# A nanobody against a fish cystatin-domain protein

Let's begin with a tryptophan. It sits in a loop of our target, a cystatin domain-containing protein from teleost fish, and offers a broad aromatic surface for a binder to gather around. Our binder is a nanobody, and we number both chains sequentially, without an antibody numbering scheme.

Here is the target: MGGRSEASMDEQGVKDALQYAVVEHNKERNDLYISQVAKVVKVEKQVVAGIKYYFTVEMARTSCRKGGVEKLCAVHDDPEIAAPYECTFDVWSQPWIHSIVVTKGCNH

And here is the starting nanobody: QVQLQESGGGLVQAGGSLRLSCAASGSISSNNLMTWYRQAPGKQREWVATMVNGVKIHYASSVEGRFTLSRDNAKNTVYLQMNSLKPEDTAVYYCNLNDDYGEYWGQGTQVTVSS

Here is the predicted structure of the unmutated complex.
């Protein structure tokens, strides 16, 4: 299997994987407001049985309320409400079995 | 930098066949996925088939048994043989390569299947 390598946010697969992870993250949170990616710290990928993407991001609370579909929303203007925190998302995509598995770790 | 070039698209009547080619230039890591996607007008891109590390092949259920993915290592080219074509196979077909160093897309080739 291939090793982990640096990946770019310009890759469509990377964009799709991060969006999926953020949607799952917000579903799991017991918060009225959506968190969004405030900063992408690092992106890596690994070609395995499928592709595994490794994100290190800074998440922050937005002024958008949950509506069941996660979108890009602006980070809240008030730093105390935005309250940024670091997360990692490991996203493993295997399209031939329709599987996307997210493993996350947040320091929040 | 890898560049991908699709060819072989065209107009064909239902029940007919076409063979698409995806020729790669540049250095590709040994760990790679070569994927065909297709996109019909007004629809989202649909996964068609993937070749893993030049060996293992997976097909979408909608094309399995009709489409065959193969490669020619001497020419660094992957082929999609499309048999028993149906009007619903009409789309722009894109080849995509994902390896340790990047994700690369071809320009697309139009396939039109008339009834």
């Amino acid at each position: 299997m291939g090793g982990r390598s640096e990946a770019s946010m310009d890759e469509q697969g990377v964009k799709d994987a991060l969006q999926y992870a953020v949607v799952e993250h917000n579903k799991e949170r017991n918060d009225l407001y959506i968190s969004q990616v405030a900063k992408v710290v690092k992106v890596e990928k690994q070609v395995v049985a499928g592709i595994k993407y490794y994100f290190t991001v800074e998440m922050a609370r937005t002024s958008c309320r949950k509506g069941g579909v996660e979108k890009l929303c602006a980070v809240h203007d008030d730093p105390e409400i935005a309250a940024p925190y670091e997360c990692t998302f490991d996203v493993w995509s295997q399209p031939w079995i329709h599987s996307i598995v997210v493993t996350k770790g947040c320091n929040h | 930098q890898v560049q991908l070039q699709e060819s072989g698209g065209g107009l064909v009547q239902a029940g007919g066949s076409l063979r698409l080619s995806c020729a790669a230039s540049g250095s590709i890591s040994s760990n790679n996925l070569m994927t065909w996607y297709r996109q019909a007008p007004g629809k989202q891109r649909e996964w068609v088939a993937t070749m893993v590390n030049g060996v293992k092949i997976h097909y979408a259920s909608s094309v399995e048994g009709r489409f065959t993915l193969s490669r020619d290592n001497a020419k660094n080219t992957v082929y999609l043989q499309m048999n028993s074509l149906k009007p619903e196979d009409t789309a722009v077909y894109y080849c995509n390569l994902n390896d340790d160093y990047g994700e690369y897309w071809g320009q697309g080739t139009q396939v039109t299947v008339s009834s």

All the structures and binding outcomes we discuss come from computation, and none is measured.

That tryptophan is the target's Trp96. The binder surrounds it with framework Trp47, which also meets the neighbouring Pro95, and with Thr50, Val52 and His58 of CDR2. In CDR1, Asn31 and Leu33 cover the target's N-terminus and a nonpolar patch of Val47, Gly50 and Ile51. CDR3 hydrogen-bonds to the target's strand residues Ser5 and Lys45 and to the helix at Gln12 and Gly13. Framework Arg45 forms a salt bridge with the target's Asp16.

A script chooses the substitutions, all in the binder. Each candidate is built on and compared with the best design so far, which we call the reference.

## 1. H58Y/D100F

We start with H58Y in CDR2 and D100F in CDR3, and predicted affinity is far lower. In the reference, His58 rests against the target's Trp96, and Asp100 makes a backbone hydrogen bond to its Ser5. The candidate cannot be placed reliably, so we have no new contacts to read. Either larger ring might disturb the fit, and we cannot separate the two.

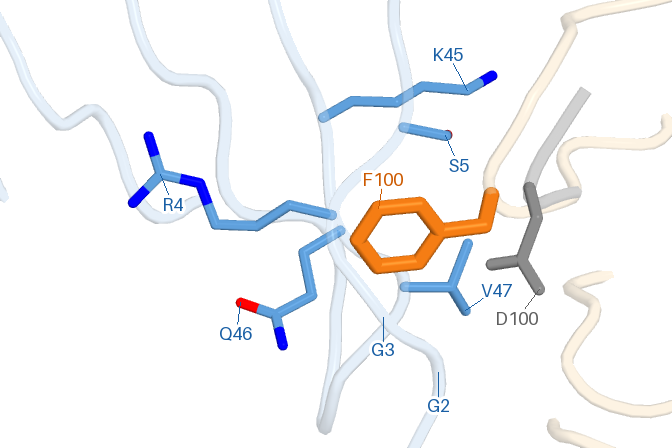
D100F, with the candidate overlaid on the reference pose near Ser5, Lys45 and Val47, showing the old side chain in gray, the new in orange and target residues in blue. In every panel, a dashed line is a polar contact in that particular model; the text counts only contacts that most of the models share.

## 2. L33F

L33F, in CDR1, brings a large predicted loss. Leu33 nestles against the target's Val47, Gly50 and Ile51, whereas with phenylalanine no dependable binding mode emerges. Both side chains are hydrophobic, so shape is the likely problem: a rigid ring may not fit where a branched chain does.

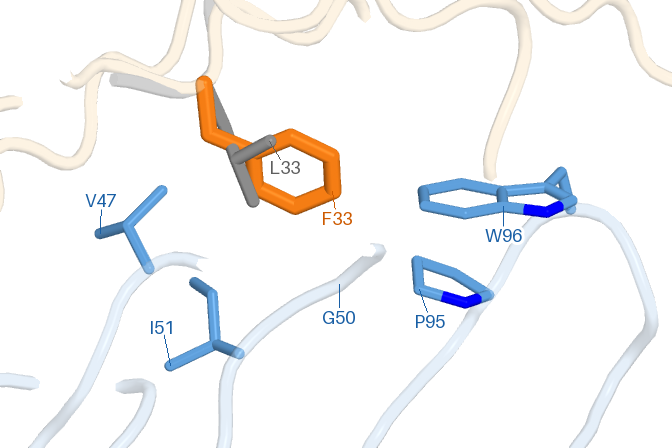
L33F beside the target's Val47, Gly50 and Ile51.

## 3. N31Q

With N31Q, also in CDR1, the nanobody is predicted to bind better. Asn31 touches the target's Met1, Gly2 and Val47 and hydrogen-bonds to the Gly2 backbone. Glutamine keeps the same neighbours but gives up that bond, while the binder's Asn98 gains one to the target's Tyr53. Perhaps the longer amide lets the interface settle more comfortably. This candidate becomes the reference.

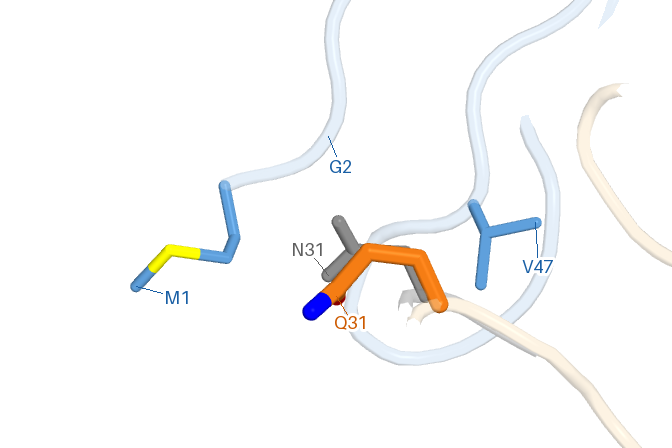
N31Q with the target's Met1, Gly2 and Val47.

## 4. Q31Y/H58I

Q31Y/H58I is much less likely to bind, by the model. It replaces a flexible amide at the target's N-terminus with a bulky ring, and a flat imidazole against Trp96 with a branched aliphatic group. The candidate's position on the target becomes uncertain, and either substitution could be responsible. We keep Gln31 and His58.

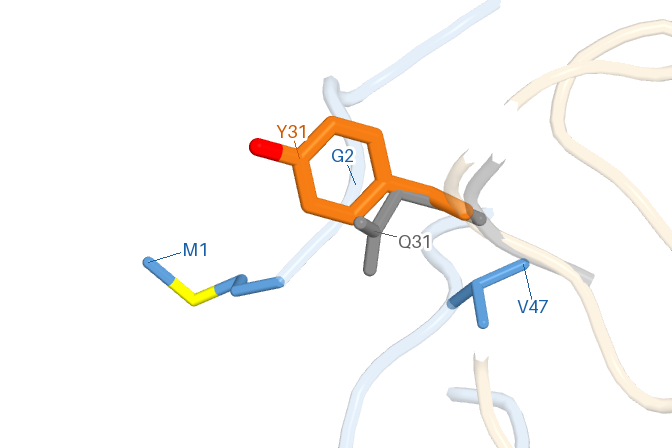
Q31Y near the target's Met1, Gly2 and Val47.

## 5. D99E/D100F

Next, D99E/D100F in CDR3 is predicted to diminish binding sharply. In the reference, the backbones of Asp99 and Asp100 bond to the target's Lys45 and Ser5, respectively, but the candidate yields no trustworthy complex. Side chains influence the shape a backbone adopts, so even these bonds can be vulnerable. D100F has now appeared twice with this result, though never alone.

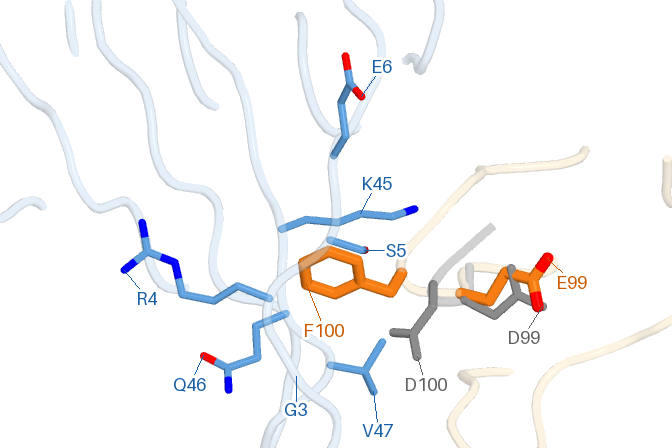
D99E/D100F overlaid on the reference pose, near the target's Ser5, Lys45 and Val47.

## 6. N53Y/H58Y

For N53Y/H58Y, both in CDR2, predicted affinity is much lower. Asn53 only grazes the target's Val47, while Tyr53 hydrogen-bonds to its backbone, and Tyr58 maintains the contact with Trp96. Elsewhere, though, the binder's Gln31 loses Val47, and its Asn98 loses the bond to the target's Tyr53. The new bond may come at the price of a shifted interface, though we cannot say which substitution shifts it.

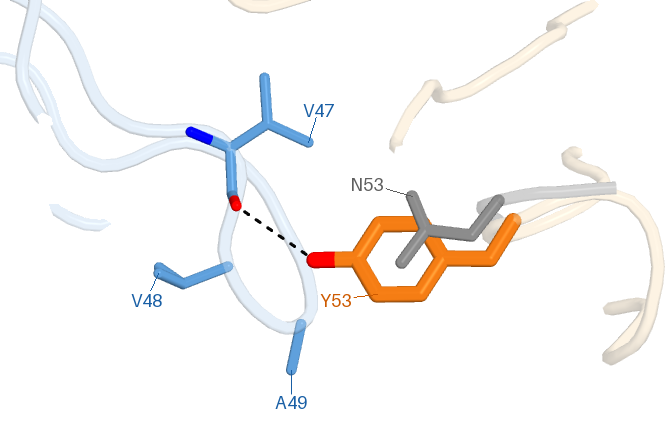
N53Y beside the target's Val47, Val48 and Ala49.

## 7. T50I

T50I, in CDR2, gives a predicted gain. Thr50 touches only the target's Trp96, whereas isoleucine reaches Pro95 as well. It retains threonine's branching but trades the hydroxyl for more hydrocarbon, which plausibly suits these two largely nonpolar rings. The binder's Leu33 slips away from Val47, apparently an affordable cost. Ile50 joins Gln31 in the reference.

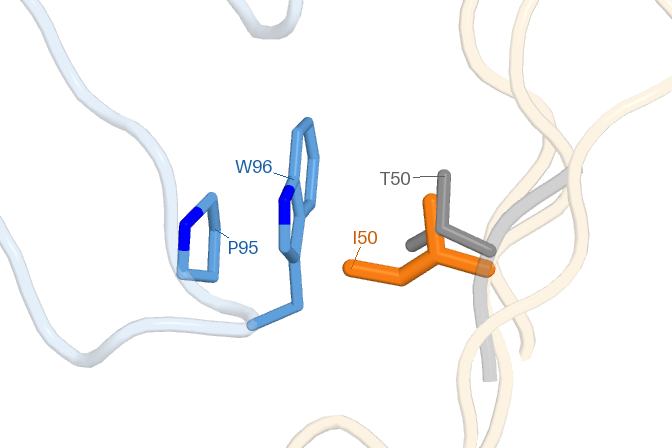
T50I against the target's Pro95 and Trp96.

## 8. G102V

G102V, in CDR3, is predicted to bind far worse. The Gly102 backbone hydrogen-bonds to the target's Lys45, and with valine we no longer get a credible placement. Glycine takes little room and allows backbone angles that valine resists, so crowding or loop strain could explain this.

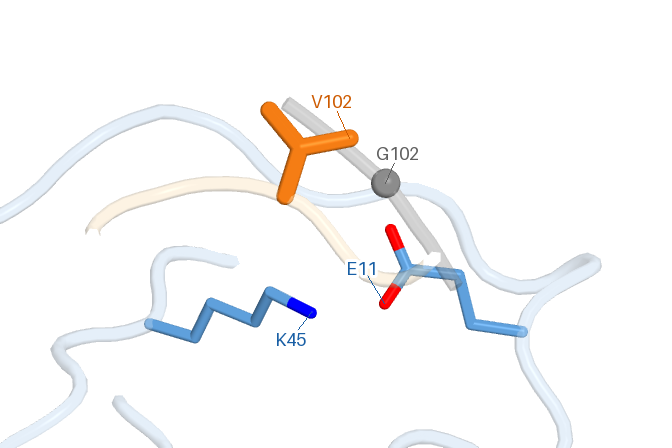
G102V near the target's Glu11 and Lys45.

## 9. I57L/Y101N

I57L in CDR2 and Y101N in CDR3 together are predicted to boost binding. Neither isoleucine nor leucine at position 57 has a lasting contact with the target. Tyr101 brushes the target's Met1, and asparagine gives up even that. The contacts don't explain this gain, and neither substitution can claim it alone. We carry both forward.

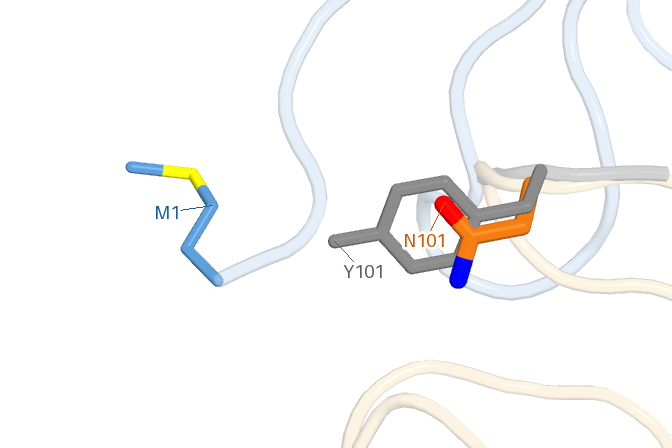
Y101N near the target's Met1.

## 10. D99E

D99E by itself leaves predicted affinity essentially unchanged. Glutamate keeps both the negative charge and the backbone hydrogen bond to the target's Lys45, so the extra methylene seems tolerated. That points toward D100F as the trouble in candidate 5, although the reference has changed since then. Asp99 stays.

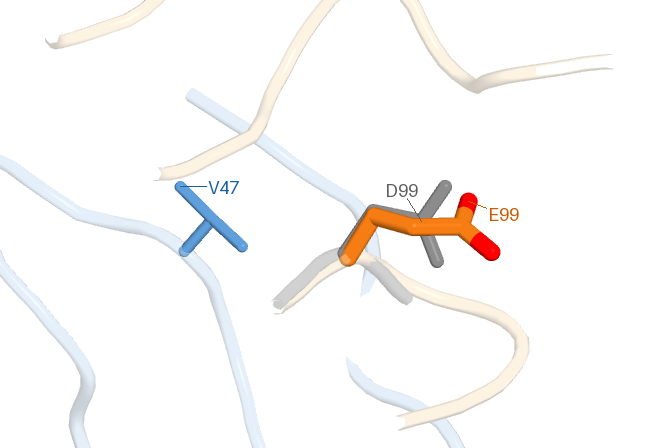
D99E beside the target's Val47.

## 11. D100L/G102S

With D100L/G102S, we see a large predicted loss. These CDR3 positions supply backbone bonds to the target's Ser5 and Lys45, and the candidate has no well-defined place on the target. Removing aspartate's charge or restricting glycine's freedom might each reshape the loop, and this pair cannot tell us which matters.

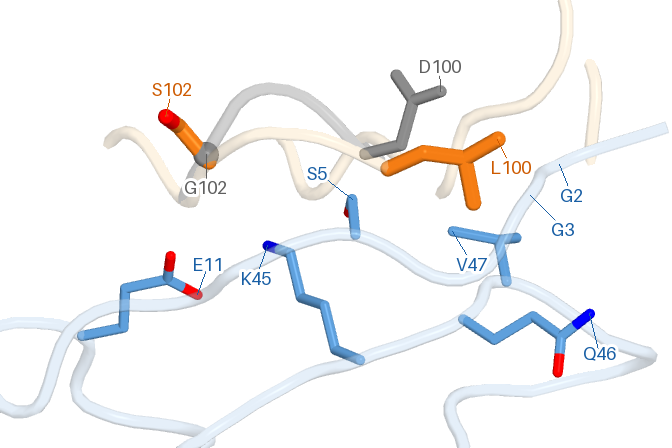
D100L/G102S overlaid on the reference pose, near the target's Ser5, Glu11 and Lys45.

## 12. N98R/D100G

By the model, N98R/D100G is far less likely to bind. Asn98 hydrogen-bonds to the target's Lys45 and Tyr53 and leans against Ile51, while Asp100 holds Ser5 through its backbone. The new arrangement is too uncertain to interpret. Arginine would bring bulk and positive charge near a lysine, and glycine could loosen the loop, so both are suspects.

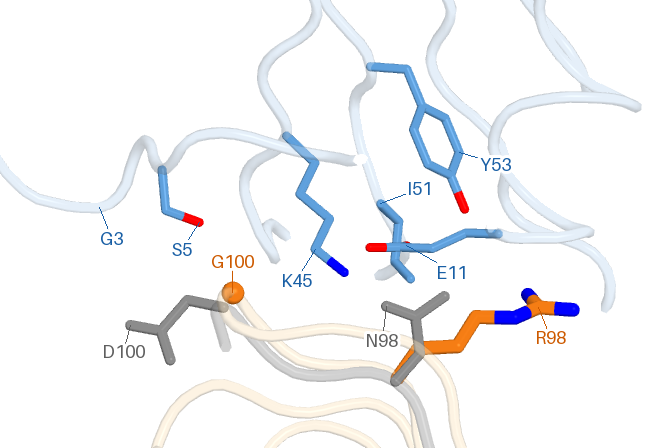
N98R/D100G with the target's Ser5, Lys45, Ile51 and Tyr53.

## 13. N98Y

N98Y alone makes predicted affinity fall steeply. The compact amide that links the target's Lys45 and Tyr53 becomes a large ring, and no reliable complex results. Tyrosine can hydrogen-bond too, but its hydroxyl lies much farther from the backbone. This spot probably needs a short polar side chain.

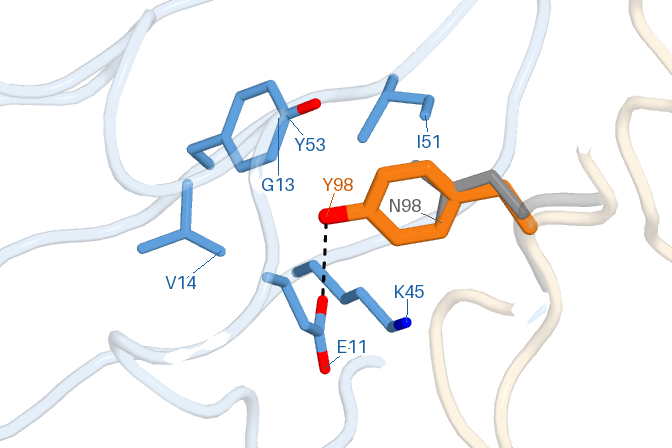
N98Y among the target's Lys45, Ile51 and Tyr53.

## 14. N98R/E103Y

N98R/E103Y is predicted to bind much worse. Glu103 lies against the target's Glu11 and Gln12 and hydrogen-bonds to the backbone of Gln12 and Gly13. Tyrosine would remove the like-charge pairing with Glu11, but also a carboxylate well suited to accepting bonds from a helix's first turn. With no dependable placement, and with Asn98 also replaced, we cannot judge that trade.

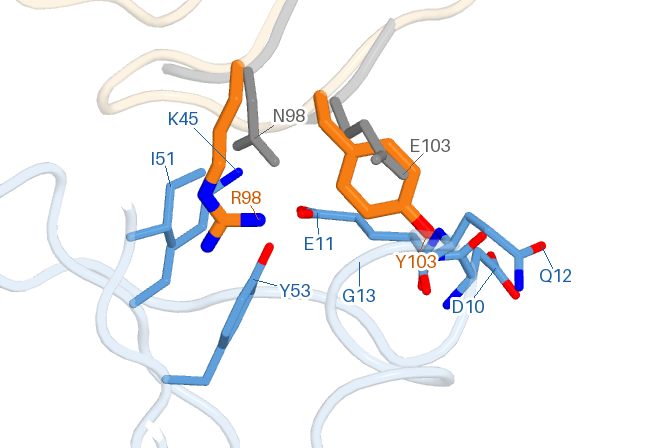
N98R/E103Y overlaid on the reference pose, near the target's Glu11, Gln12, Gly13 and Lys45.

## 15. H58W

Back in CDR2, H58W produces a large predicted loss. Tryptophan lies against the target's Trp96, just as histidine does, so the contacts offer no clear explanation. The larger ring may fit less well, and evidently more aromatic surface is not enough.

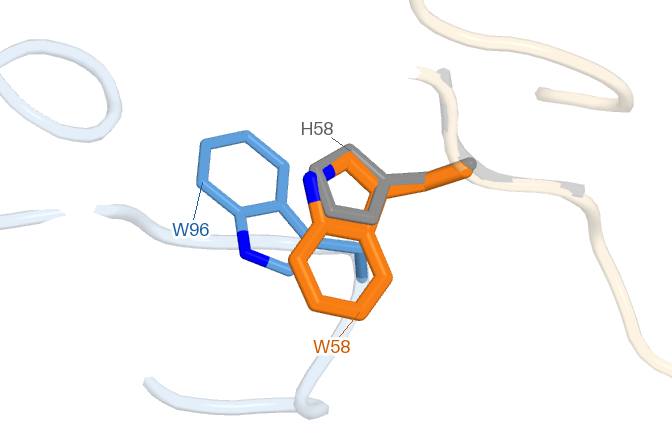
H58W against the target's Trp96.

## 16. L33S

For L33S, in CDR1, predicted affinity is far lower. Leucine sits snugly against the target's Gly50 and Ile51, while serine only skims them and Val47. The binder's Gln31 also loses Val47, and its Ile50 loses Pro95. Taken with L33F, this suggests that the patch needs a medium-sized hydrophobic side chain, which may also steady neighbouring contacts.

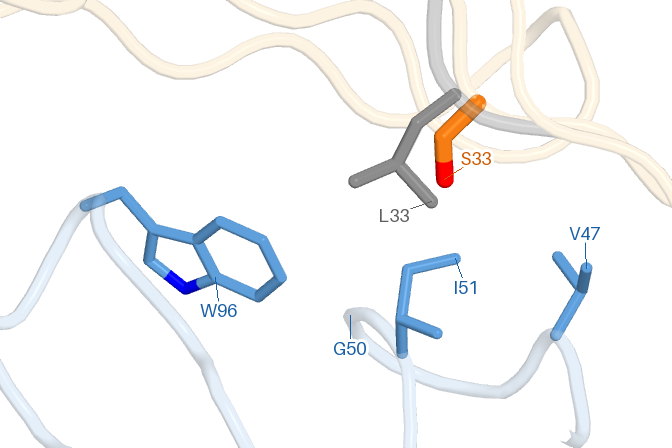
L33S with the target's Val47, Gly50, Ile51 and Trp96.

## 17. N32E

N32E, next door in CDR1, is predicted to diminish binding. Both asparagine and glutamate make only glancing contact with the target's Val47, so the contacts leave this unexplained. A charge beside a nonpolar surface may be unwelcome, or the loop itself may favor asparagine.

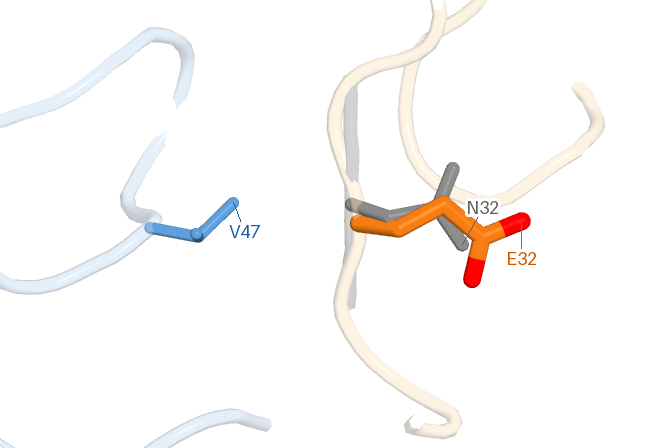
N32E near the target's Val47.

## 18. H58D

H58D, in CDR2, is predicted to bind far worse. Aspartate still touches the target's Trp96, and the binder's Trp47 gains a hydrogen bond to the Pro95 backbone, but Ile50 loses its contact with Pro95. A small, charged group is probably a poor partner for the indole. Since tryptophan also fares badly here, histidine's modest ring may be the closer match.

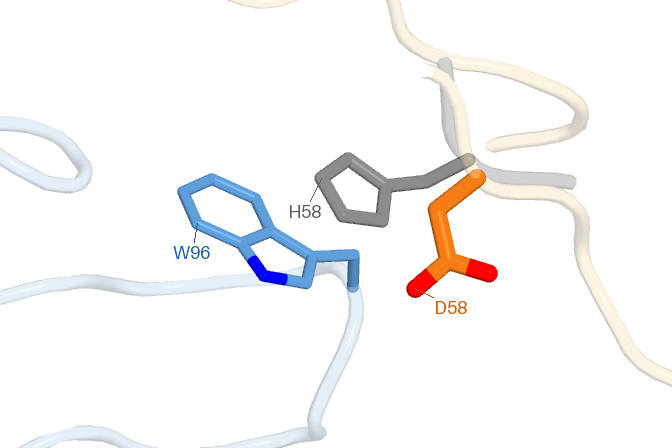
H58D beside the target's Trp96.

## What this target wants

The best design overall is candidate 9, which carries N31Q/T50I/I57L/Y101N and is predicted to bind far better than the starting nanobody.

Here is its sequence: QVQLQESGGGLVQAGGSLRLSCAASGSISSQNLMTWYRQAPGKQREWVAIMVNGVKLHYASSVEGRFTLSRDNAKNTVYLQMNSLKPEDTAVYYCNLNDDNGEYWGQGTQVTVSS

Its interface is modelled with confidence. Framework Trp105 now contacts the target's Gln12, while the initial salt bridge from Arg45 to the target's Asp16 no longer features.

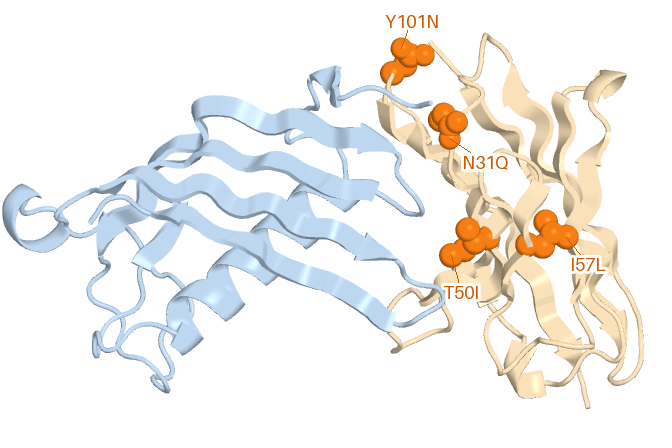
The final complex, with the target in pale blue, the binder in pale orange and side chains that differ from the start as orange spheres.

Around the target's Pro95 and Trp96, the predictions favor a fitted, mostly hydrophobic cradle of Trp47, Ile50, Val52 and His58. Isoleucine is preferred to threonine at position 50, and histidine to tryptophan or aspartate at 58. In CDR1, they favor glutamine at 31 against the target's N-terminus, asparagine over glutamate at 32, and leucine at 33 against Gly50 and Ile51.

In CDR3, they favor preserving the polar network. Asn98 provides a short amide for the target's Lys45 and Tyr53, positions 99 and 102 bond to Lys45 through their backbones, Asp100 does the same with Ser5, and Glu103 meets the helix. Position 99 accepts either acidic residue, while 102 favors glycine. The evidence for Asp100 and Glu103, as for Leu57 and Asn101, comes only from paired substitutions.

Finally, the predictions argue against large rings at positions 33, 58 and 98, a small polar residue at 33, branching at 102, and new hydrogen bonds that come at the expense of existing close contacts.